# Tuning a minibinder against ATP phosphoribosyltransferase

Our target was ATP phosphoribosyltransferase from Bacillus subtilis, the enzyme that begins histidine biosynthesis. The site combined a strand, the loop following it, and a neighbouring helix bearing hydrophobic side chains.

Target sequence: MGKLLTMAMPKGRIFEEAAGLLRQAGYRLPEEFEDSRKLIIDVPEENLRFILAKPMDVTTYVEHGVADVGIAGKDVMLEEERDVYEVLDLNISKCHLAVAGLPNTDWSGVAPRIATKYPNVASSYFREQGEQVEIIKLNGSIELAPLIGLADRIVDIVSTGQTLKENGLVETEHICDITSRFIVNPVSYRMKDDVIDEMASRLSLVVEGETAK

Starting binder: GEDDKQDAEEDFTKLLKALKRLSRKLRRSDFEPLRRLGRKIRRFVRKLERLEREFDDYEAMFRQLIKFITKEMKLKAKLMAEIEREEREANQ

The two are predicted to dock like this:
Amino acid sequence: MGKLLTMAMPKGRIFEEAAGLLRQAGYRLPEEFEDSRKLIIDVPEENLRFILAKPMDVTTYVEHGVADVGIAGKDVMLEEERDVYEVLDLNISKCHLAVAGLPNTDWSGVAPRIATKYPNVASSYFREQGEQVEIIKLNGSIELAPLIGLADRIVDIVSTGQTLKENGLVETEHICDITSRFIVNPVSYRMKDDVIDEMASRLSLVVEGETAK
Amino acid sequence: GEDDKQDAEEDFTKLLKALKRLSRKLRRSDFEPLRRLGRKIRRFVRKLERLEREFDDYEAMFRQLIKFITKEMKLKAKLMAEIEREEREANQ
Repeated sequence: MGKLLTMAMPKGRIFEEAAGLLRQAGYRLPEEFEDSRKLIIDVPEENLRFILAKPMDVTTYVEHGVADVGIAGKDVMLEEERDVYEVLDLNISKCHLAVAGLPNTDWSGVAPRIATKYPNVASSYFREQGEQVEIIKLNGSIELAPLIGLADRIVDIVSTGQTLKENGLVETEHICDITSRFIVNPVSYRMKDDVIDEMASRLSLVVEGETAK
Repeated sequence: GEDDKQDAEEDFTKLLKALKRLSRKLRRSDFEPLRRLGRKIRRFVRKLERLEREFDDYEAMFRQLIKFITKEMKLKAKLMAEIEREEREANQ
């Protein structure tokens, strides 16, 4: 008799990669799991329920107990600092946070304007660098800001660099590497530790196997 | 969803304000092609402001905004390069 485990997962690329890890860990997911348009997916054979959400909402769902566990990018974890346990680095969805801007642009004497989806990450980074900056939060289309003079630089996720290149931007500083993390609601862990530890253990073995190759 | 719409509206306001400032700066340029671009940007901003008041379709407005900015900022870069080339030739 197994306890139901509810897992929040971000829509998009992370979902597909995470589904692959879960299958490798022995979970029997439906054939079209990755292609589902549903926001809630039940897998009764495994006593699992999946809730698909926007990346920024996953950590909120886990913090408030809407989901027992979840998969979130380290970028979201750094920005929101939610009250959840970060249990395992899944080593998937690799990218990095970076500073970017138009080439051959130099600013001096005036606090540069930084457009970003990640105001807390950006503020902490530039504080650590000893630089005064003005943060301009944008929820999307970050790359437009330097083009039209809304900002001098941006802080954004970079994977291949193609979006930056297409907009004439160059990466100027590397902030940190980003992977997806397995996160856990603290209350759920106390109530469902056996099921959660089993999942973490299975995922850990898969991740270690991929890393050793 | 309602959060996506609010986020889009906040971004839209910031981007339009920046375009208005850029338009004003370009319309004061000594180089007529840049003045013409500044006027084009002003007309585009006014169009989007009317659409915002009449329709609440930020997805469509953002598609137009992105397309316009991508095209017209390439033109701006060409015009700035032309100015720089003429300045170098004048200094020889």

Structures and outcomes alike were computed, with each mutation's effect inferred from a predicted interface rather than measured. Every candidate was made from the best binder so far, which we'll call the template, and compared with it.

## 1. p.Asp7Glu + p.Ile66Val

Let's begin with binder Asp7, in helix 1, which rested against target Asn139. Binder Ile66, in helix 3, grazed target Ser141 and Leu144. By the model, this candidate was far less likely to bind. It had no reliable placement, and neither mutation could be singled out.

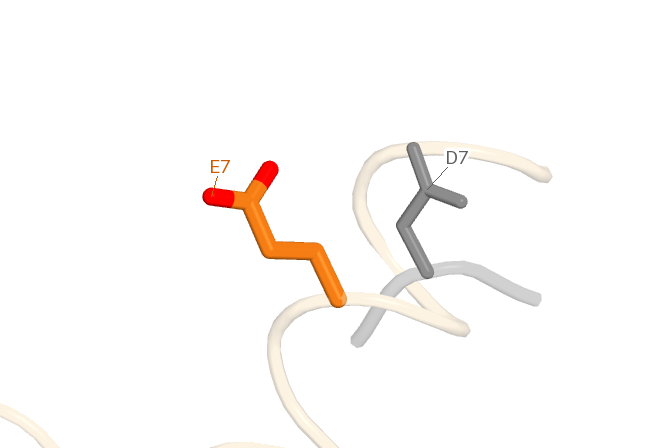
Here is p.Asp7Glu, old binder overlaid on the new pose, with the old side chain gray, the new orange, and no target residue (otherwise blue) near enough to draw. Here and below, any dashes link polar atoms that lie close in one sampled model; the discussion ignores those that don't recur across predictions.

## 2. p.Asp11Gln + p.Lys14Asp

In helix 1, binder Asp11 touched target Leu138 and hydrogen-bonded to Asn139 and the loop backbone at Asn139 and Gly140. Binder Lys14 bonded to target Lys137's backbone. Predicted binding became much less likely. The pose was uncertain, perhaps because those hydrogen bonds depended on the original charges and lengths.

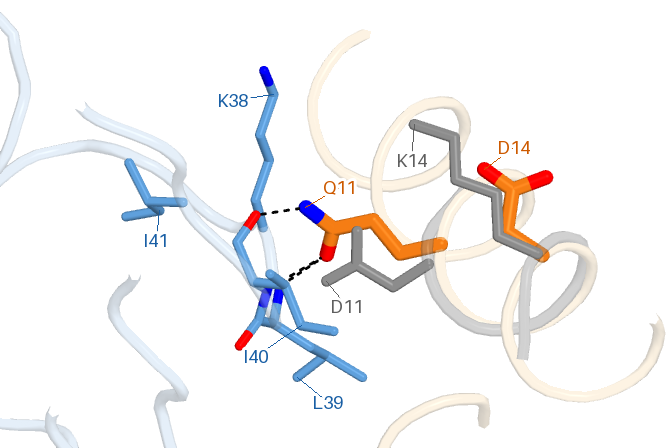
An overlay shows p.Asp11Gln + p.Lys14Asp with target Lys38, Leu39, Ile40 and Ile41.

## 3. p.Asp7Leu + p.Lys14Phe

Hydrophobic side chains replaced the binder's partners for target Asn139 and Lys137. The model rated binding far less likely and offered no dependable pose. Phenylalanine's side chain cannot donate lysine's hydrogen bond, which may have contributed.

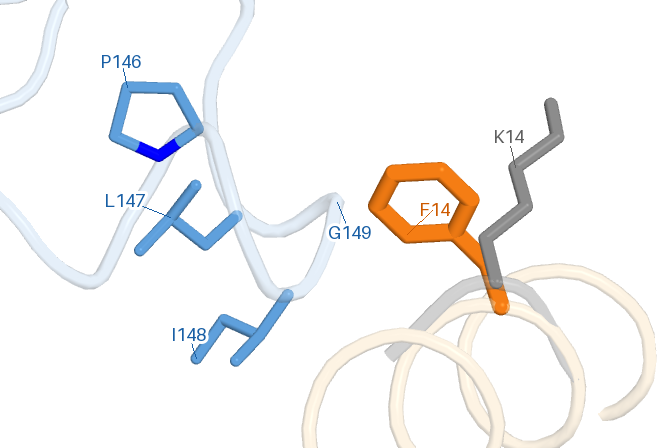
This overlay shows p.Lys14Phe beside target Pro146, Leu147, Ile148 and Gly149.

## 4. p.Asp7Gln + p.Asp11Phe

Both binder aspartates had met target Asn139, with Asp11 also bonding to the loop backbone. This pair was much less likely to bind in the prediction. No convincing complex emerged, plausibly because an aromatic ring could not replace those bonds.

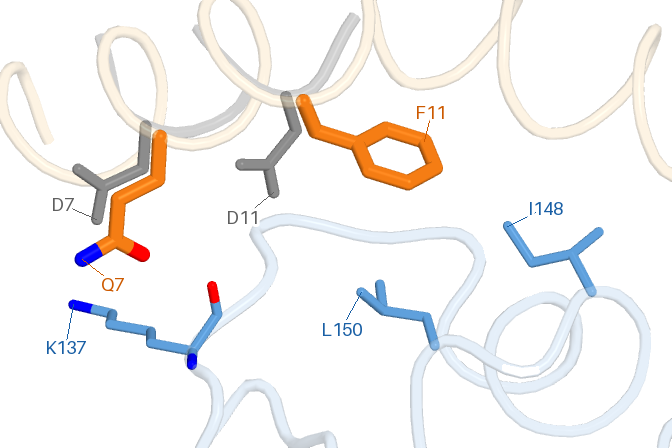
The overlay places p.Asp7Gln + p.Asp11Phe with target Lys137, Ile148 and Leu150.

## 5. p.Asp7Thr + p.Lys14Thr

Now threonines replaced the residues touching target Asn139 and Lys137. The modelled chance of binding fell sharply. Binder Thr7 still met target Asn139, while Thr14 exchanged the backbone bond for contact with target Leu138 and Leu150.

Elsewhere, binder Ile66 settled against target Leu144 and binder Lys76 against target Trp107, but binder Met73 left target Leu147, and binder Arg21 approached the similarly charged target Arg113. The losses may have outweighed the new packing.

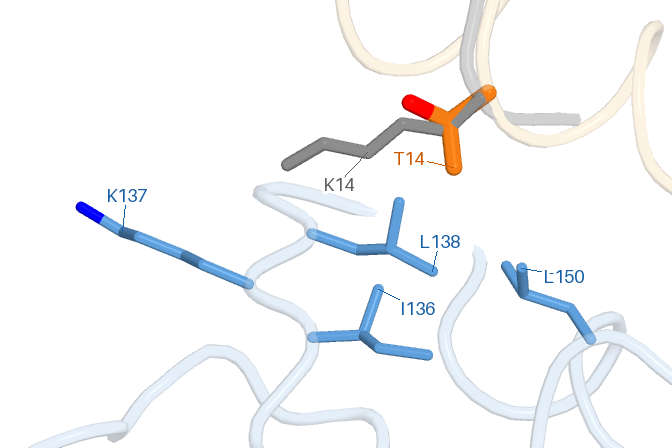
We see p.Lys14Thr among target Ile136, Lys137, Leu138 and Leu150.

## 6. p.Asp7Glu

This mutation alone lengthened the acid beside target Asn139 by one carbon. The candidate was far less likely to bind, by the model, and its position was unresolved. Keeping the charge was evidently insufficient in this template.

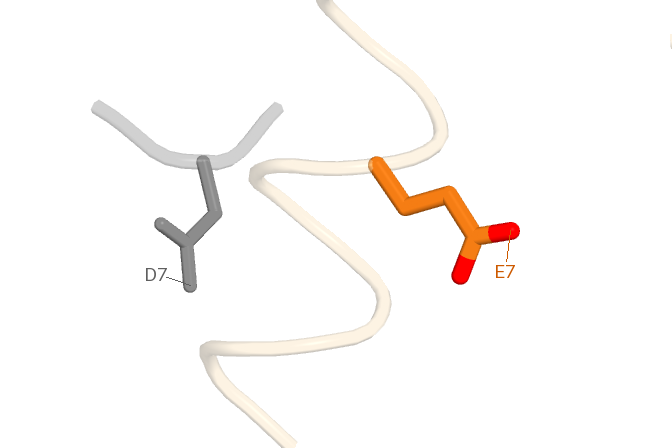
The overlay shows p.Asp7Glu with no target residue in drawing range.

## 7. p.Leu19Trp

Binder Leu19, in helix 1, lay against target Ile148. With tryptophan, computed binding was much less likely. No trustworthy pose remained; the large ring may have crowded the interface or the binder's own helices.

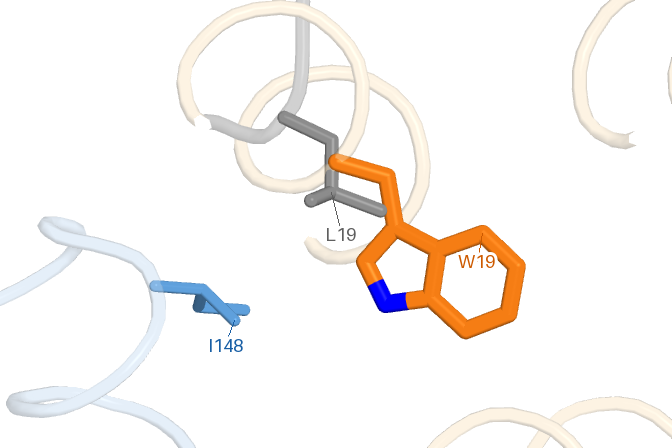
This close-up shows p.Leu19Trp and target Ile148.

## 8. p.Asp11Leu + p.Leu15Val + p.Ala18Phe

Along binder helix 1, Asp11 held the target loop, Leu15 touched target Ile148, and Ala18 met target Ile148 and Leu150. The model judged this candidate far less likely to bind and could not place it securely. Lost hydrogen bonds or mismatched sizes could each have been responsible.

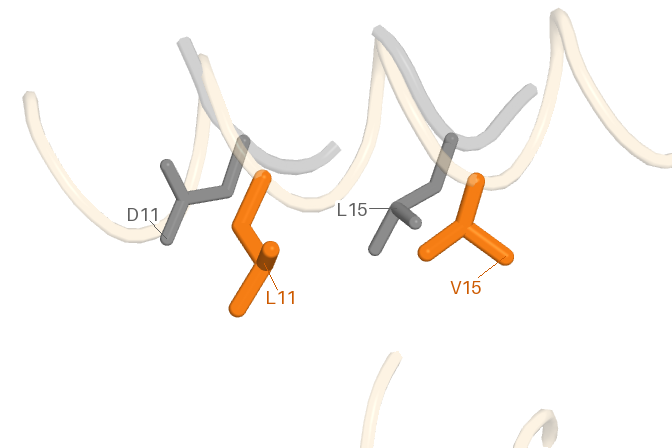
Here p.Asp11Leu + p.Leu15Val appear in overlay, with no target residue close by.

## 9. p.Asp4Trp + p.Asp7Ser

Early in helix 1, binder Asp4 formed a salt bridge with target Lys54, while Asp7 touched target Asn139. Binding became far less likely, according to the model. The pose was doubtful, and removing the charge pair was one possible cause.

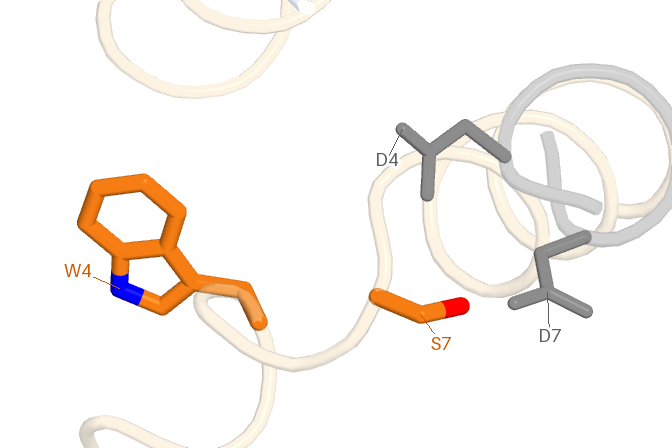
This overlay presents p.Asp4Trp + p.Asp7Ser without nearby target residues.

## 10. p.Gln6Glu + p.Asp7Glu

Binder Gln6 had no consistent target partner; its neighbour Asp7 had target Asn139. The predicted likelihood of binding dropped steeply, leaving no settled pose. Since p.Asp7Glu alone had done likewise, we learned little about position 6.

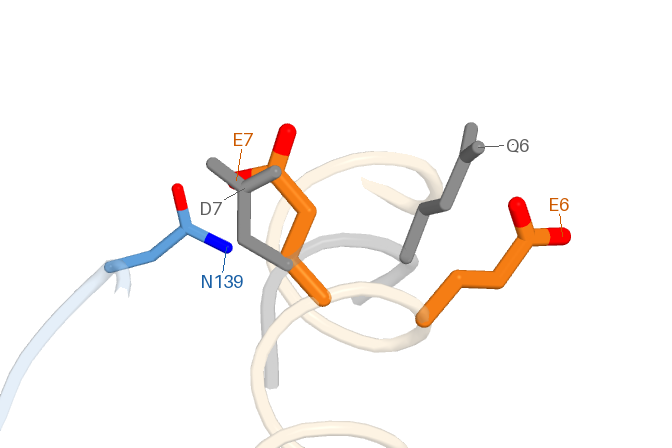
Target Asn139 accompanies p.Gln6Glu + p.Asp7Glu.

## 11. p.Leu15Phe + p.Ala18Glu

Binder Leu15 and Ala18 shared target Ile148, and Ala18 also reached target Leu150. This combination came out much less likely to bind in the model. Its contacts were uncertain, but extra bulk and charge probably suited that hydrophobic patch poorly.

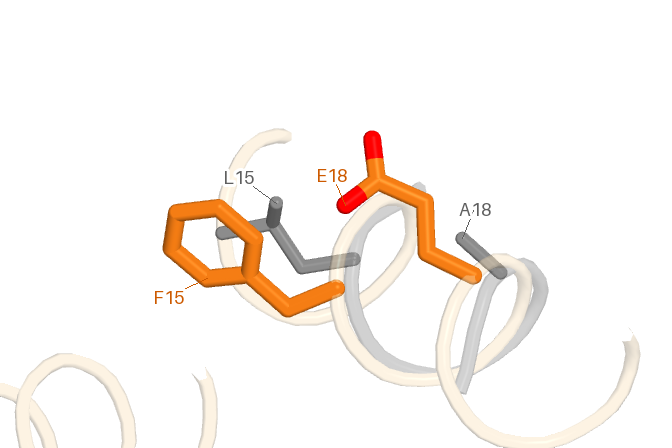
We see p.Leu15Phe + p.Ala18Glu overlaid, with no target residue near enough to draw.

## 12. p.Lys14Gln + p.Ala18Leu + p.Phe62Asp

Binder Lys14 bonded to target Lys137, Ala18 met target Ile148 and Leu150, and Phe62, in helix 3, brushed target Ser141. The model found binding far less likely, with no clear placement. Crowding at position 18 was one possibility, though the mutations could not be separated.

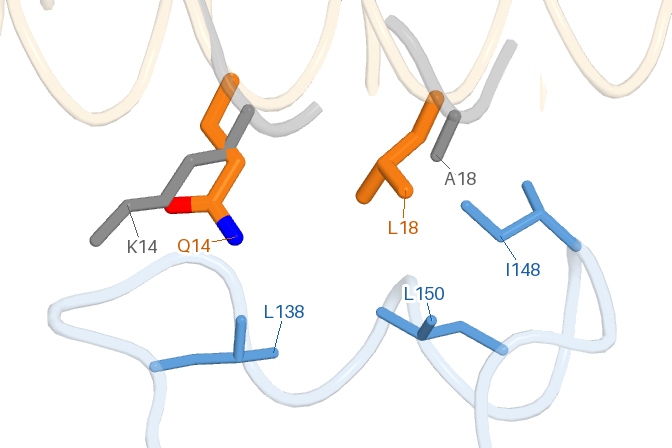
The overlay shows p.Lys14Gln + p.Ala18Leu with target Leu138, Ile148 and Leu150.

## 13. p.Lys14Leu

Here only the lysine bonding to target Lys137's backbone changed. The candidate was less likely to bind, by the model. Binder Leu14 merely skimmed target Ile136, Lys137, Leu138 and Leu150. Binder Asp7 gained a backbone hydrogen bond with target Asn139, and binder Ile66 pressed against target Ser141 and Leu144, apparently without compensating for the lysine. The starting design remained the template.

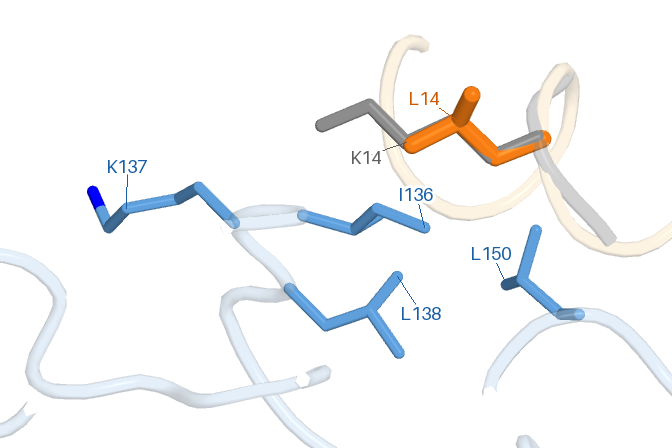
Target Ile136, Lys137, Leu138 and Leu150 are drawn with p.Lys14Leu.

## 14. p.Asp7Glu + p.Ile66Val + p.Ile69Val

Binder Asp7 touched target Asn139, Ile66 grazed target Ser141 and Leu144, and Ile69, in helix 3, sat against target Leu144, Leu147 and Ile148. The model rated this candidate more likely to bind, and it became the template.

All the new residues kept their predecessors' partners. Now recall candidate 1: it lacked only p.Ile69Val, so that mutation made the difference in this background. A smaller side chain may have let the helix seat better, although the contacts themselves offered no explanation.

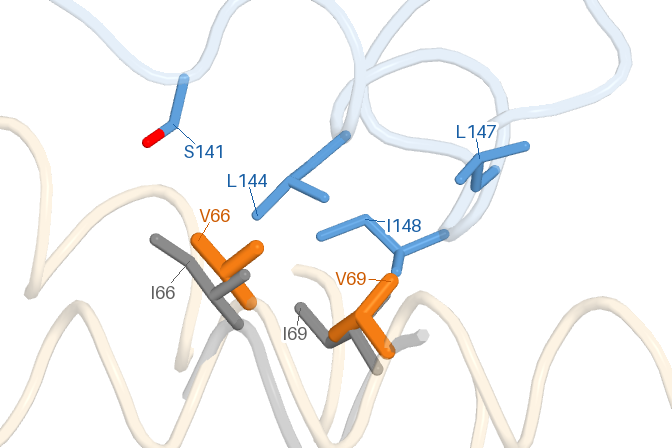
Here are p.Ile66Val + p.Ile69Val with target Ser141, Leu144, Leu147 and Ile148.

## 15. p.Leu15Phe

Binder Leu15 rested on target Ile148. Phenylalanine made predicted binding far less likely and left the pose unreliable. As may have happened in candidate 11, the rigid ring probably fitted poorly in leucine's space.

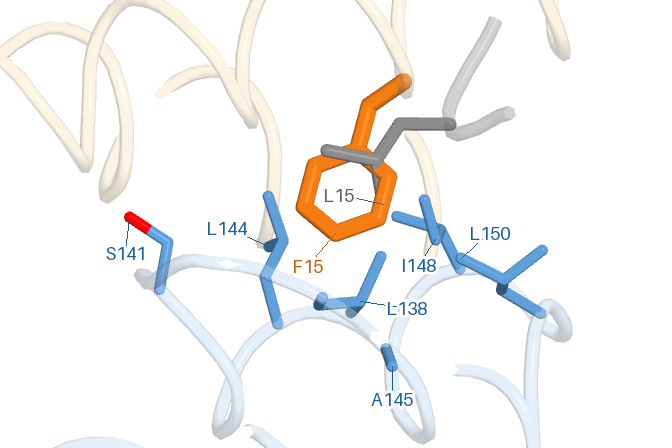
This view shows p.Leu15Phe with target residues including Leu138, Leu144, Ile148 and Leu150.

## 16. p.Ala18Ile

Binder Ala18 set its methyl group against target Ile148 and Leu150. With isoleucine, the candidate was much less likely to bind, by the model, and lacked a credible pose. Every larger residue tried here had accompanied a steep decline, suggesting little spare room.

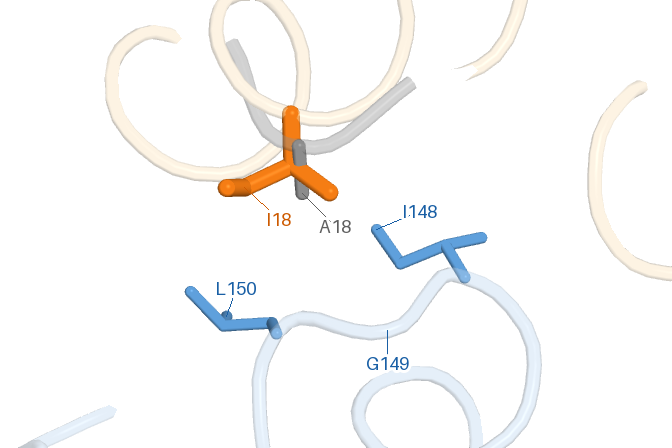
Target Ile148, Gly149 and Leu150 appear beside p.Ala18Ile.

## 17. p.Met61Leu

Binder Met61, in helix 3, made no lasting target contact. The modelled likelihood of binding rose slightly, and the mutation joined the template. Leu61 had no steady partner either, so contacts did not explain the small gain.

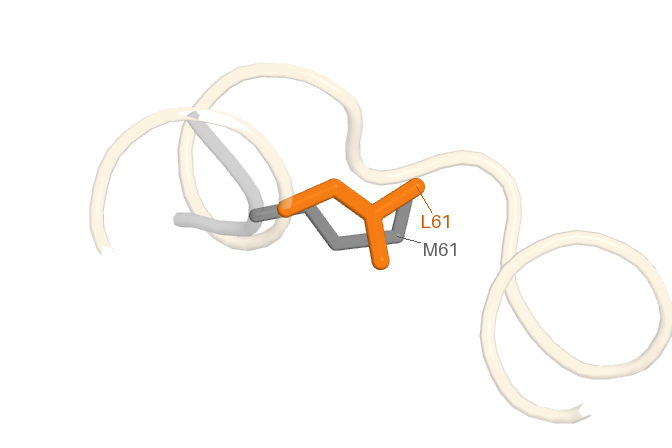
We see p.Met61Leu with no target residue within range.

## 18. p.Phe55Ser + p.Ile83Lys

Neither binder Phe55, in a loop, nor Ile83, in helix 3, consistently touched the target. Their replacement made binding more likely in the model, and both mutations were kept.

The new residues also lacked steady target contacts. Elsewhere, binder Val66 closed against target Leu144, while binder Leu19 left target Ile148 and binder Val69 left target Leu147. The benefit was presumably indirect, and neither mutation could claim it alone.

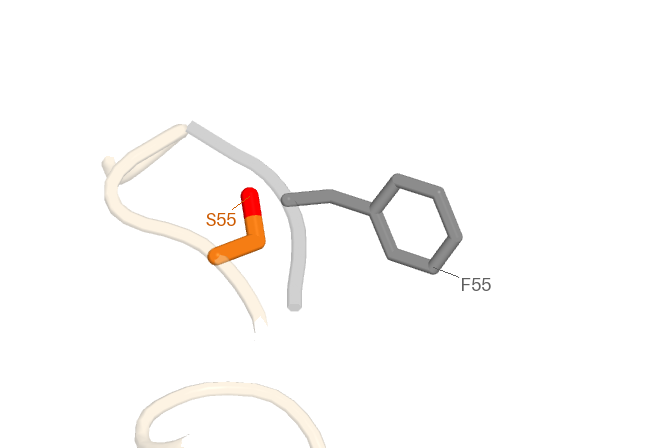
This close-up shows p.Phe55Ser, with no target residue close enough to draw.

## The resulting design and the target's preferences

Candidate 18 was the best overall, carrying p.Asp7Glu + p.Phe55Ser + p.Met61Leu + p.Ile66Val + p.Ile69Val + p.Ile83Lys. By the model, it was far more likely to bind than the start, and its interface was confidently predicted.

Final binder: GEDDKQEAEEDFTKLLKALKRLSRKLRRSDFEPLRRLGRKIRRFVRKLERLERESDDYEALFRQLVKFVTKEMKLKAKLMAEKEREEREANQ

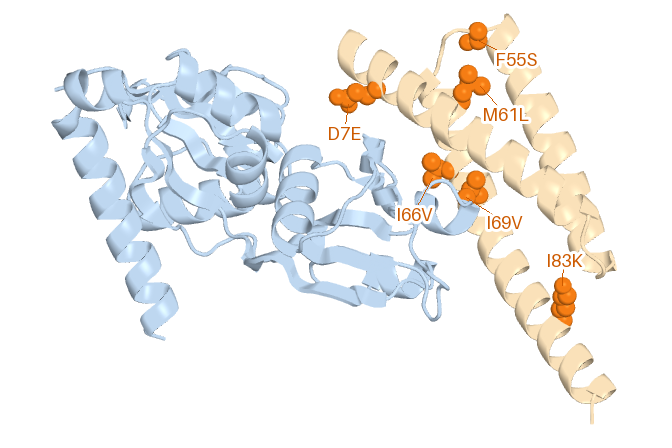
The whole complex shows the target in pale blue, the binder in pale orange, and side chains changed from the start as orange spheres.

So what did the predictions favor? On the polar side, they favored binder Asp11 bonded to the target's Asn139–Gly140 loop and binder Lys14 bonded to target Lys137's backbone. Binder Asp4 paired with target Lys54, though it was never varied alone. Position 7 kept an acid beside target Asn139, with glutamate faring well only alongside the valines at 66 and 69.

On the hydrophobic side, they favored a close fit over added bulk. Binder Leu15, Ala18 and Leu22 covered target Ile148. From helix 3, binder Val66, Val69 and Met73 together covered target Leu144, Leu147 and Ile148, while binder Phe62 met target Ser141.

The predictions argued against removing the hydrogen-bonding side chains at binder positions 11 and 14, and against enlarging the leucines at 15 and 19 or the alanine at 18.